# Swap by swap: a nanobody against a Rhodococcus general stress protein

The target is a general stress protein from Rhodococcus that contains an FMN-binding split barrel domain.

Target sequence: MAAENVEKLHALLRTLDTVMVTTVDDQNRLISRPMALRMGDFGGTLFFLAPTNSRIISHIAARSAVNISFTSANSSVSLTGTADFTTNYNSVAEHWHSMLAPWLPRGTTGAALIEVTIDEARFWSVPHGSTGATGA

Starting binder, a 120-residue nanobody (VHH): QVQLQESGGGSVQAGGSLRLSCVASGSTFSTSYFDWYRQAPGKQRELVAGIGPDGSTNYGDFVKGRFTISRDNAKNTVYLQMDSLKPEDTAVYYCAALAPVSDNWARTYWGHGTQVTVSS

Backbone model:
Amino acid sequence: MAAENVEKLHALLRTLDTVMVTTVDDQNRLISRPMALRMGDFGGTLFFLAPTNSRIISHIAARSAVNISFTSANSSVSLTGTADFTTNYNSVAEHWHSMLAPWLPRGTTGAALIEVTIDEARFWSVPHGSTGATGA
Amino acid sequence: QVQLQESGGGSVQAGGSLRLSCVASGSTFSTSYFDWYRQAPGKQRELVAGIGPDGSTNYGDFVKGRFTISRDNAKNTVYLQMDSLKPEDTAVYYCAALAPVSDNWARTYWGHGTQVTVSS
């Protein structure tokens, strides 16, 4: 049972287009925004692209703690992670894909690559016909 | 609980090779995902390579092509073959595993690290 949880997490992540990423701002508030997830070569690290001058980059520069979450009709996931970023052109370009164009209309120009190492994963399923109560 | 023990680090001249090993004990090795990370003094920890239960692999941008990750499920061991080493590869290398704690909870477990030193 427990071993299936990690396999289910990876299977779910491969199907996701967009997840919510939460960072800590300079007033110690939790700030969330949707971000495109490209799930290619997953090994416990997730990658995102964002404009270098965006709020998420300034938050991560000051505080590395992040959360990544997704909720669907049948599943919910919460990932506790540690984030860093780079503006190295080759690293950014290697993670670019045309599907990101709606999120980054200028492509790799002025973009940063965010790397999130997963520290913990929590996930829930809502069985059919249940009251929706789950462990936290 | 998963316990991870790295070995195979040491000192080598630039252009040389090392093979790191990570032996896992505890939970289910064959269904776990494993990563190698490295951290040099004063720098952030960075992904070197990862390998899934299906044998799928990924590599950090700067090390891809020179390093190869592999796994041996019979020995509960993950390997990192490091070729064409450069002084910039000098770091402590950590094995990490994302493994279940319970039915709805997984966490990353870390080894203690092994030092790799590459002399110019």

Residues are numbered sequentially along each chain, not by an antibody convention. All structures and binding effects here are computed predictions, and none has been measured.

The site includes the target's N-terminal helix around Val6 and His10, a loop from Asp41 to Gly44, and a strand running through Thr117 to Phe123. Of the nanobody's three binding loops, CDR1 lies by the helix and CDR2 meets the target loop, while CDR3 reaches the helix and also pairs with the strand, backbone to backbone. The framework adds contacts around the edges. The starting design is the first running best.

## Trial 1: tyrosine 33 to phenylalanine

With this CDR1 swap, predicted affinity is similar to that of the running best. Either ring rests against the target's Val6 and His10, so the tyrosine hydroxyl seems to add little in this pose. The binder keeps Tyr33.

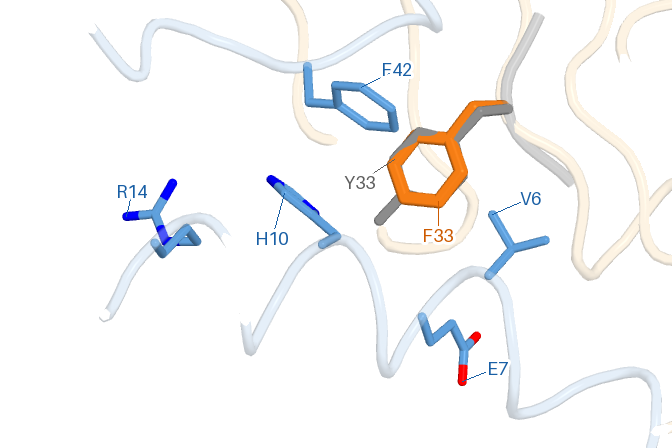
Tyrosine 33 (gray) to phenylalanine (orange), with target residues including Val6, His10 and Phe42 in blue. Each close-up shows one of several predicted models, with close polar atoms joined by dashes; the text follows the consensus of the predictions, so the two can differ.

## Trial 2: arginine 107 to histidine

The computed binding outlook for this CDR3 swap is strongly negative. Arg107 lies against the target's Glu120, whereas the histidine variant cannot be placed reliably on the target. Histidine is shorter and mostly uncharged, which plausibly makes it a poor partner for an acidic stretch of strand. Arg107 stays.

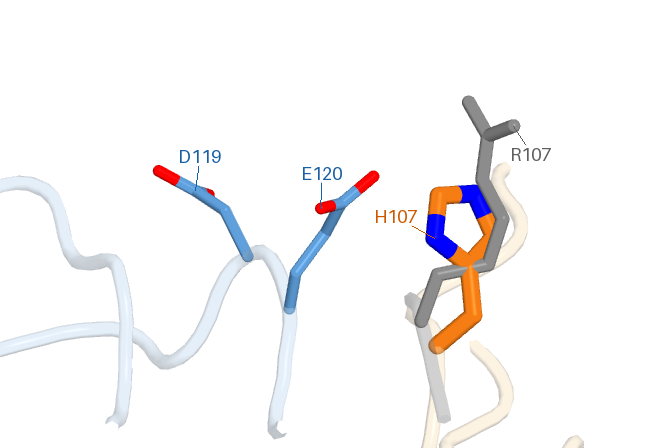
Arginine 107 to histidine, overlaid on the earlier pose beside target Asp119 and Glu120.

## Trial 3: threonine 28 to asparagine

This variant is predicted to bind about as strongly as the running best. Thr28, in CDR1, only grazes the target's Ala3, and asparagine sits more snugly against it. Elsewhere, binder Leu47 gains contact with target Phe42, while binder Asp35 and Pro100 part from target Gly43 and Ala3, respectively. The gains and losses may cancel, and the swap is dropped.

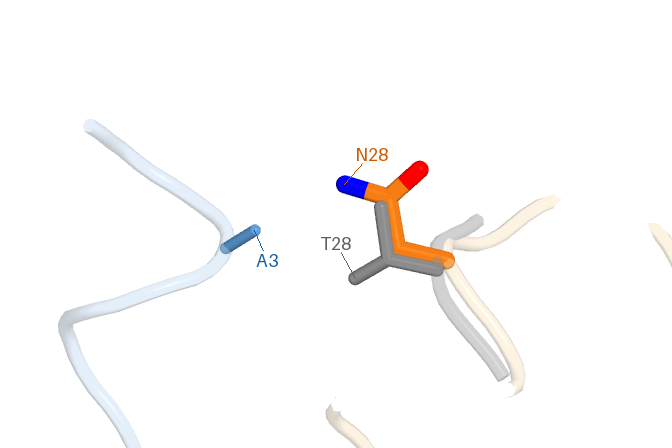
Threonine 28 to asparagine, next to target Ala3.

## Trial 4: asparagine 104 to tyrosine

Modelled binding worsens sharply with tyrosine at this CDR3 position. Asn104 forms a main-chain hydrogen bond with the backbone of the target's Phe123, and the variant has no dependable bound structure. Tyrosine has the same backbone groups, so the trouble is probably indirect: the ring may crowd its neighbours, or the loop may need a turn that asparagine adopts more easily. Asn104 stays.

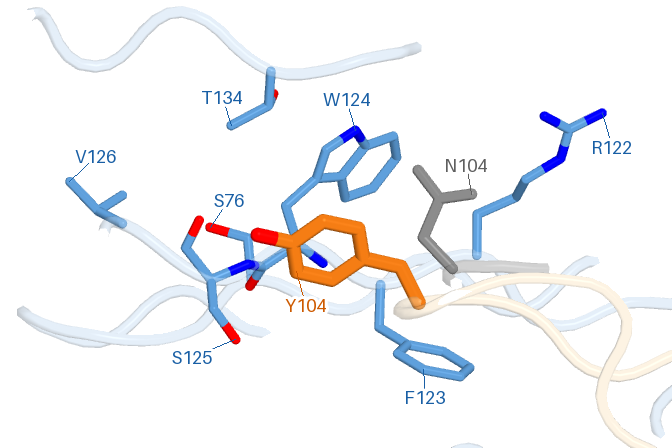
Asparagine 104 to tyrosine, overlaid on the earlier pose near target Arg122, Phe123 and Trp124.

## Trial 5: tryptophan 105 to phenylalanine

The predicted outcome is a gain of affinity. Trp105, in CDR3, lies across the target's Glu120 and Arg122 and hydrogen bonds to that glutamate. Phenylalanine keeps the packing and gives up the bond, while its backbone gains a hydrogen bond to the target's Asn5.

Charged side chains have nonpolar stems that can cushion a ring. The smaller ring may fit these stems better and let the loop settle toward the helix. Phe105 joins the running best.

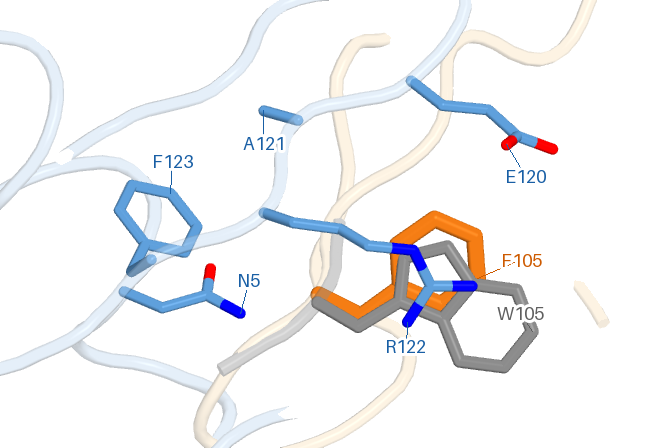
Tryptophan 105 to phenylalanine, with target Asn5, Glu120 and Arg122.

## Trial 6: serine 56 to arginine

Introducing arginine into CDR2 leaves predicted affinity about unchanged. Ser56 has no consistent partner on the target at this stage. Arginine reaches the target's Asp41, packing against it and forming a salt bridge, but it also approaches the target's positively charged Arg14. Attraction and repulsion may offset each other, and Ser56 stays.

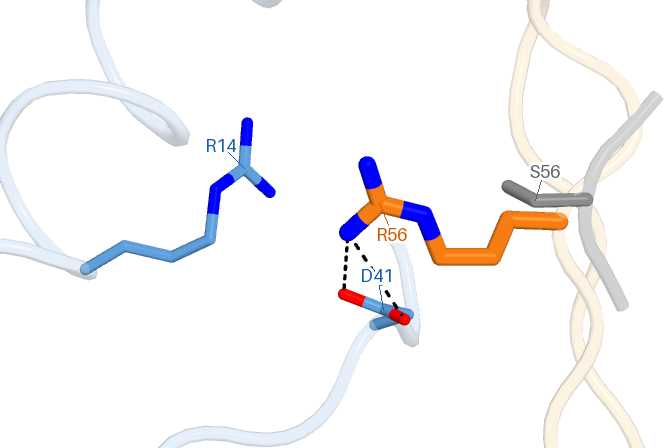
Serine 56 to arginine, near target Arg14 and Asp41.

## Trial 7: phenylalanine 105 to asparagine

Predicted affinity is lower than that of the running best. Asn105 keeps the backbone bond to the target's Asn5, still touches target Glu120 and Arg122, and adds a hydrogen bond to the glutamate. Farther off, binder Asp61 loses contact with target Glu94.

Tryptophan and asparagine both bond to that glutamate at 120, and both trail phenylalanine. This suggests that a well-fitted nonpolar surface matters more here than a polar link. Phe105 is retained.

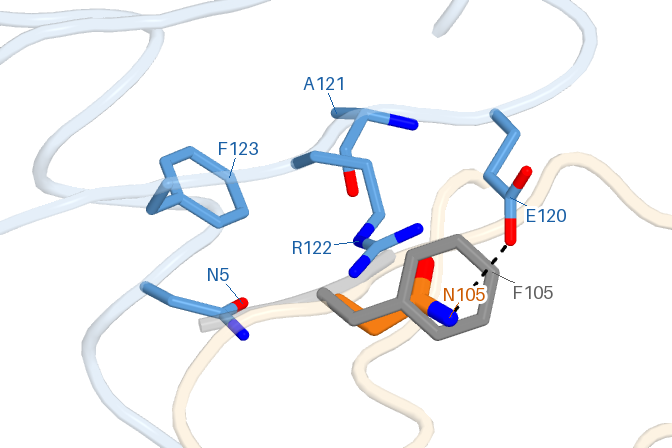
Phenylalanine 105 to asparagine, with target Asn5, Glu120 and Arg122.

## Trial 8: leucine 98 to proline

The modelled outlook for binding is much poorer. Leu98, at the start of CDR3, nestles against the target's hydrophobic Val6 and Phe42, and the proline variant yields no trustworthy pose. Proline has less reach, lacks a backbone NH and restricts the chain, so it could both leave a gap and distort the loop. Leu98 stays.

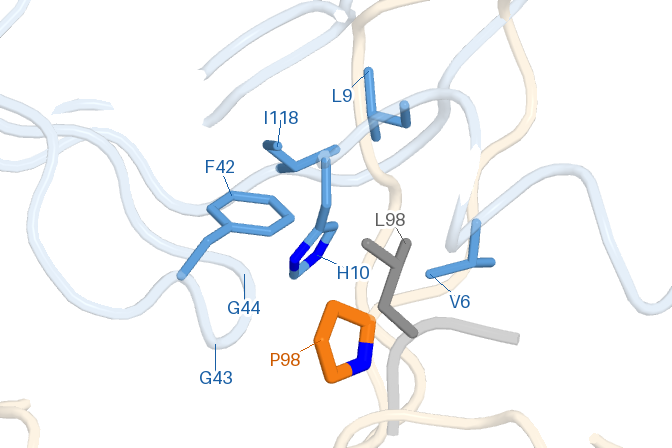
Leucine 98 to proline, overlaid on the earlier pose among target Val6, Leu9, Phe42 and Ile118.

## Trial 9: leucine 98 to tyrosine

This variant is expected to bind far more weakly than the running best. Its position on the target is too uncertain to say what replaces leucine's contacts with target Val6 and Phe42. With both a small, constrained residue and a large, polar-tipped one faring badly, the space appears to suit leucine's size and shape. The swap is dropped.

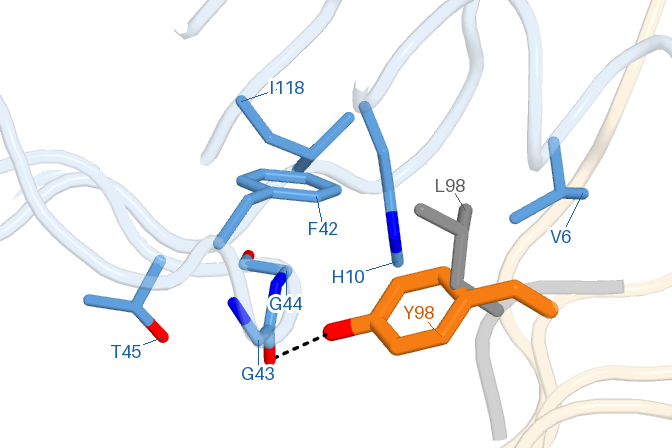
Leucine 98 to tyrosine, among target Val6, His10, Phe42 and Ile118.

## Trial 10: arginine 107 to tyrosine

Computed binding worsens greatly with tyrosine here. In the running best, Arg107 both leans on the target's Glu120 and forms a salt bridge with it. The tyrosine variant, like the histidine one, finds no convincing placement. Neither ring offers a positive charge on a long, flexible arm, which is probably what this position needs. Arg107 stays.

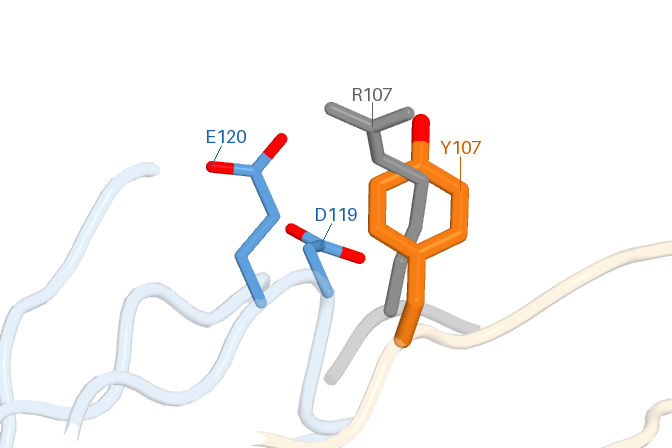
Arginine 107 to tyrosine, overlaid on the earlier pose beside target Asp119 and Glu120.

## Trial 11: threonine 108 to arginine

The prediction for this CDR3 swap is a gain in affinity. Thr108 hydrogen bonds to the backbone of the target's Ile118, and both touches and pairs backbones with target Asp119. Arginine preserves all of this, lies along target Thr117 and adds a hydrogen bond to the backbone of target Gly44. Its length seems to let it bridge the target's strand and loop.

The framework contacts shift too. Binder Tyr37 gains a hydrogen bond to target Thr117 as binder Trp110 loses touch with that residue. Binder Asp61 trades contact with target Glu94 for packing and a hydrogen bond with target Ser91. Arg108 is carried forward alongside Phe105.

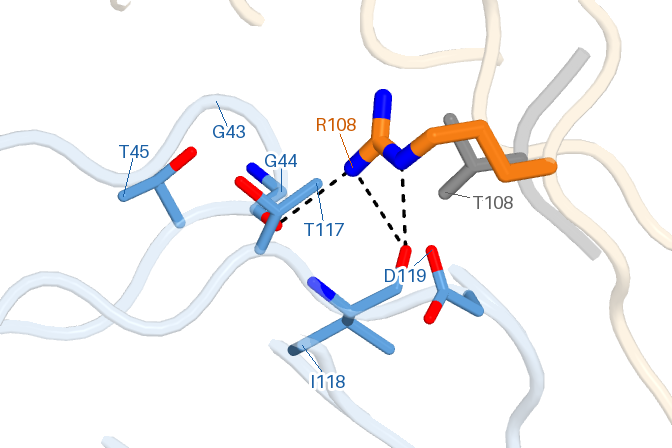
Threonine 108 to arginine, with target Gly44, Thr117, Ile118 and Asp119.

## Trial 12: proline 100 to isoleucine

Putting isoleucine into CDR3 decreases predicted affinity. Pro100 fits against the target's Ala2, Ala3 and Val6, and isoleucine misses Ala3. Binder Asp103 also loses its hydrogen bond to the backbone of target Ala2, and binder Asp61 leaves target Ser91 for Glu94.

New contacts, including a hydrogen bond from binder Gln44 to target Asp84, do not make up the difference. Proline's ring may hold the loop in a shape that suits the target's N-terminus, and Pro100 stays.

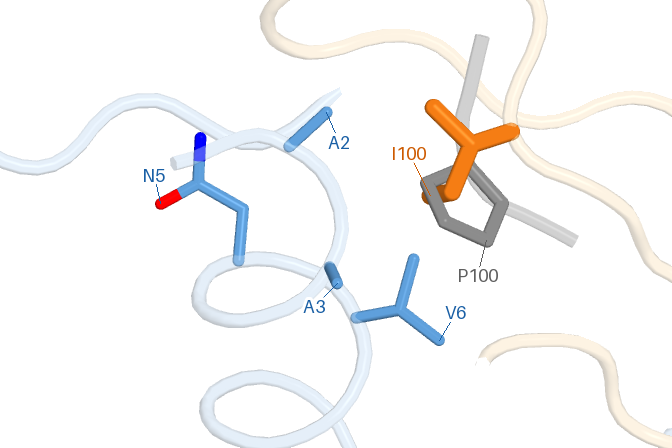
Proline 100 to isoleucine, with target Ala2, Ala3, Asn5 and Val6.

## Trial 13: proline 100 to glycine

Computed affinity is lower than for the running best. Glycine has no side chain to replace proline's packing and only brushes the target's Ala2 and Val6. Binder Ser56 and Arg108 pick up contacts with target Phe42 and Gly43, respectively, but binder Tyr37 loses its bond to target Thr117 and binder Asp61 its packing against target Ser91.

Both a bulkier and a more flexible residue fall short, which points to proline's compact rigidity as the useful feature. Pro100 is retained.

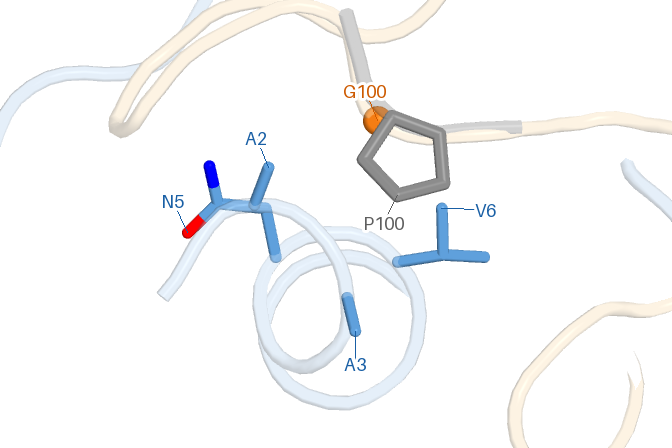
Proline 100 to glycine, with target Ala2, Ala3, Asn5 and Val6.

## Trial 14: serine 56 to arginine

On the running best that now carries Arg108, predicted binding with this swap worsens. Ser56 makes only glancing contact with the target's Asp41. Arginine presses against that aspartate without forming a salt bridge and again sits near target Arg14, so the repulsion may go uncompensated. Ser56 stays.

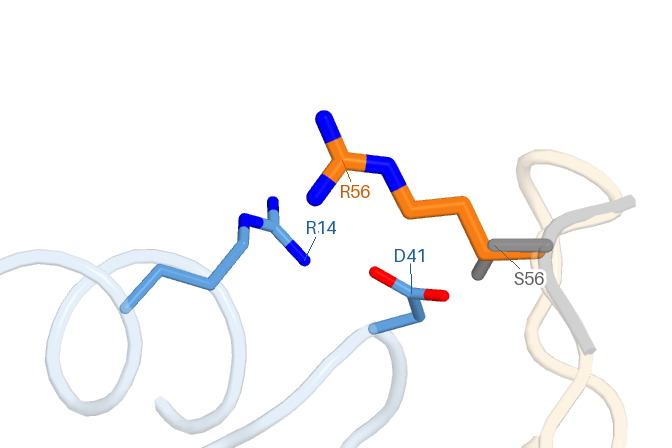
Serine 56 to arginine, beside target Arg14 and Asp41.

## Trial 15: alanine 99 to valine

The predicted outcome is a large loss of affinity. At this CDR3 position, either residue just skims the target's Val6, so direct contacts do not explain the result. Elsewhere, binder Tyr33 comes away from target Gly43, and binder Tyr37 and Asp61 lose their respective hydrogen bonds to target Thr117 and Ser91. Branched valine may crowd the nanobody's own loops and alter how it docks. Ala99 stays.

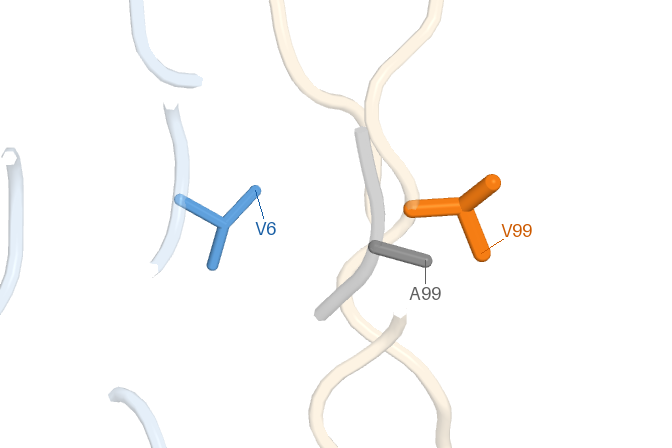
Alanine 99 to valine, next to target Val6.

## Trial 16: threonine 31 to tyrosine

Introducing tyrosine into CDR1 increases predicted affinity. In the running best, Thr31 rests on the target's Glu7, and tyrosine extends that contact to target Ala3. Binder Pro100 loses its packing with target Ala2, and binder Asp103 its hydrogen bond to that residue's backbone. A broad ring covering the start of the helix apparently outweighs those losses. Tyr31 joins Phe105 and Arg108 in the running best.

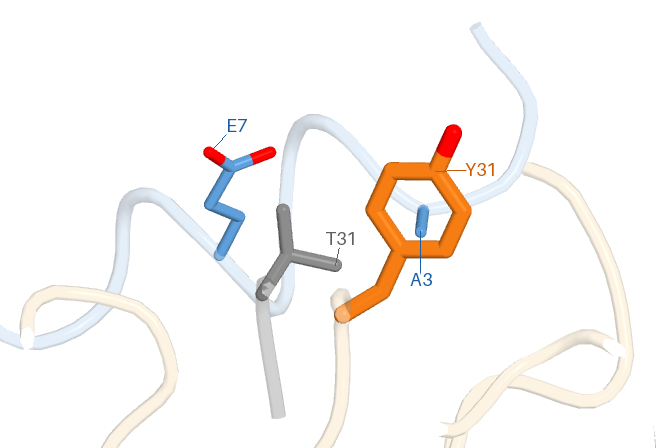
Threonine 31 to tyrosine, with target Ala3 and Glu7.

## Trial 17: serine 56 to arginine

With Tyr31 in place, this variant's predicted affinity is lower than that of the running best. Ser56 now hydrogen bonds to the backbone of the target's Phe42. Arginine exchanges that bond for packing and a salt bridge with target Asp41, still close to target Arg14.

Nearby, binder Tyr33 loses contact with target Gly44, and binder Asp54 and Asn58 lose their respective hydrogen bonds to target His10 and the target's Thr45 backbone. A salt bridge beside a like charge seems a poor return for disturbing this network. Ser56 stays.

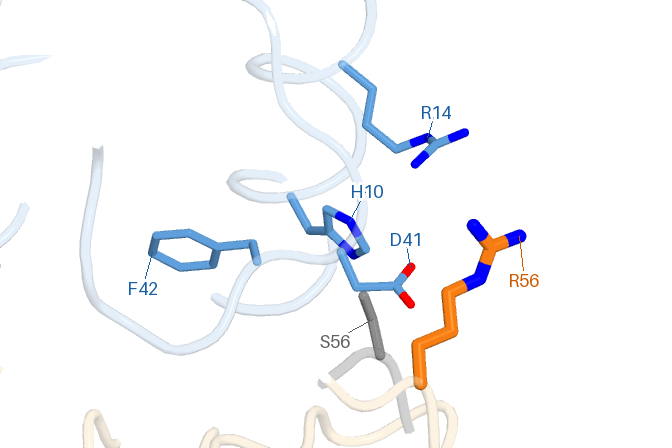
Serine 56 to arginine, with target His10, Arg14, Asp41 and Phe42.

## The final design

The overall best combines tryptophan 105 to phenylalanine, threonine 108 to arginine and threonine 31 to tyrosine. It is predicted to bind far better than the starting nanobody, and its interface is modelled with confidence.

Final sequence: QVQLQESGGGSVQAGGSLRLSCVASGSTFSYSYFDWYRQAPGKQRELVAGIGPDGSTNYGDFVKGRFTISRDNAKNTVYLQMDSLKPEDTAVYYCAALAPVSDNFARRYWGHGTQVTVSS

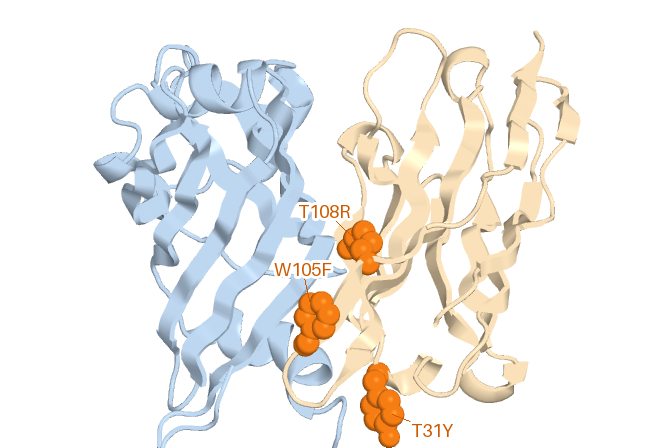
The final complex, with the target in pale blue, the binder in pale orange and its changed side chains, Tyr31, Phe105 and Arg108, as orange spheres.

## What this target wants from a binder

Along the target's strand, the predictions favor a CDR3 whose Asn104, Ala106 and Arg108 pair backbones with target Phe123, Ala121 and Asp119, respectively. On that base, they favor a plain aromatic ring at binder position 105, a long positive side chain at 107 facing target Glu120, and a long hydrogen bond donor at 108.

Around the target's helix and loop, the predictions favor close packing. The binder does well with a broad ring at 31, an aromatic at 33, leucine at 98, a small alanine at 99 and a rigid proline at 100. In the final model, the short polar CDR2 residues Asp54, Ser56 and Asn58 supply hydrogen bonds, as do the framework's Tyr37 and Asp61, though of these only position 56 is varied.

The predictions weigh most heavily against histidine or tyrosine at binder position 107, tyrosine at 104, proline or tyrosine at 98, and even the modest extra bulk of valine at 99. They also disfavor asparagine at 105 and isoleucine or glycine at 100. Arginine at 56 is neutral at best, probably because reaching the target's Asp41 also means approaching its Arg14.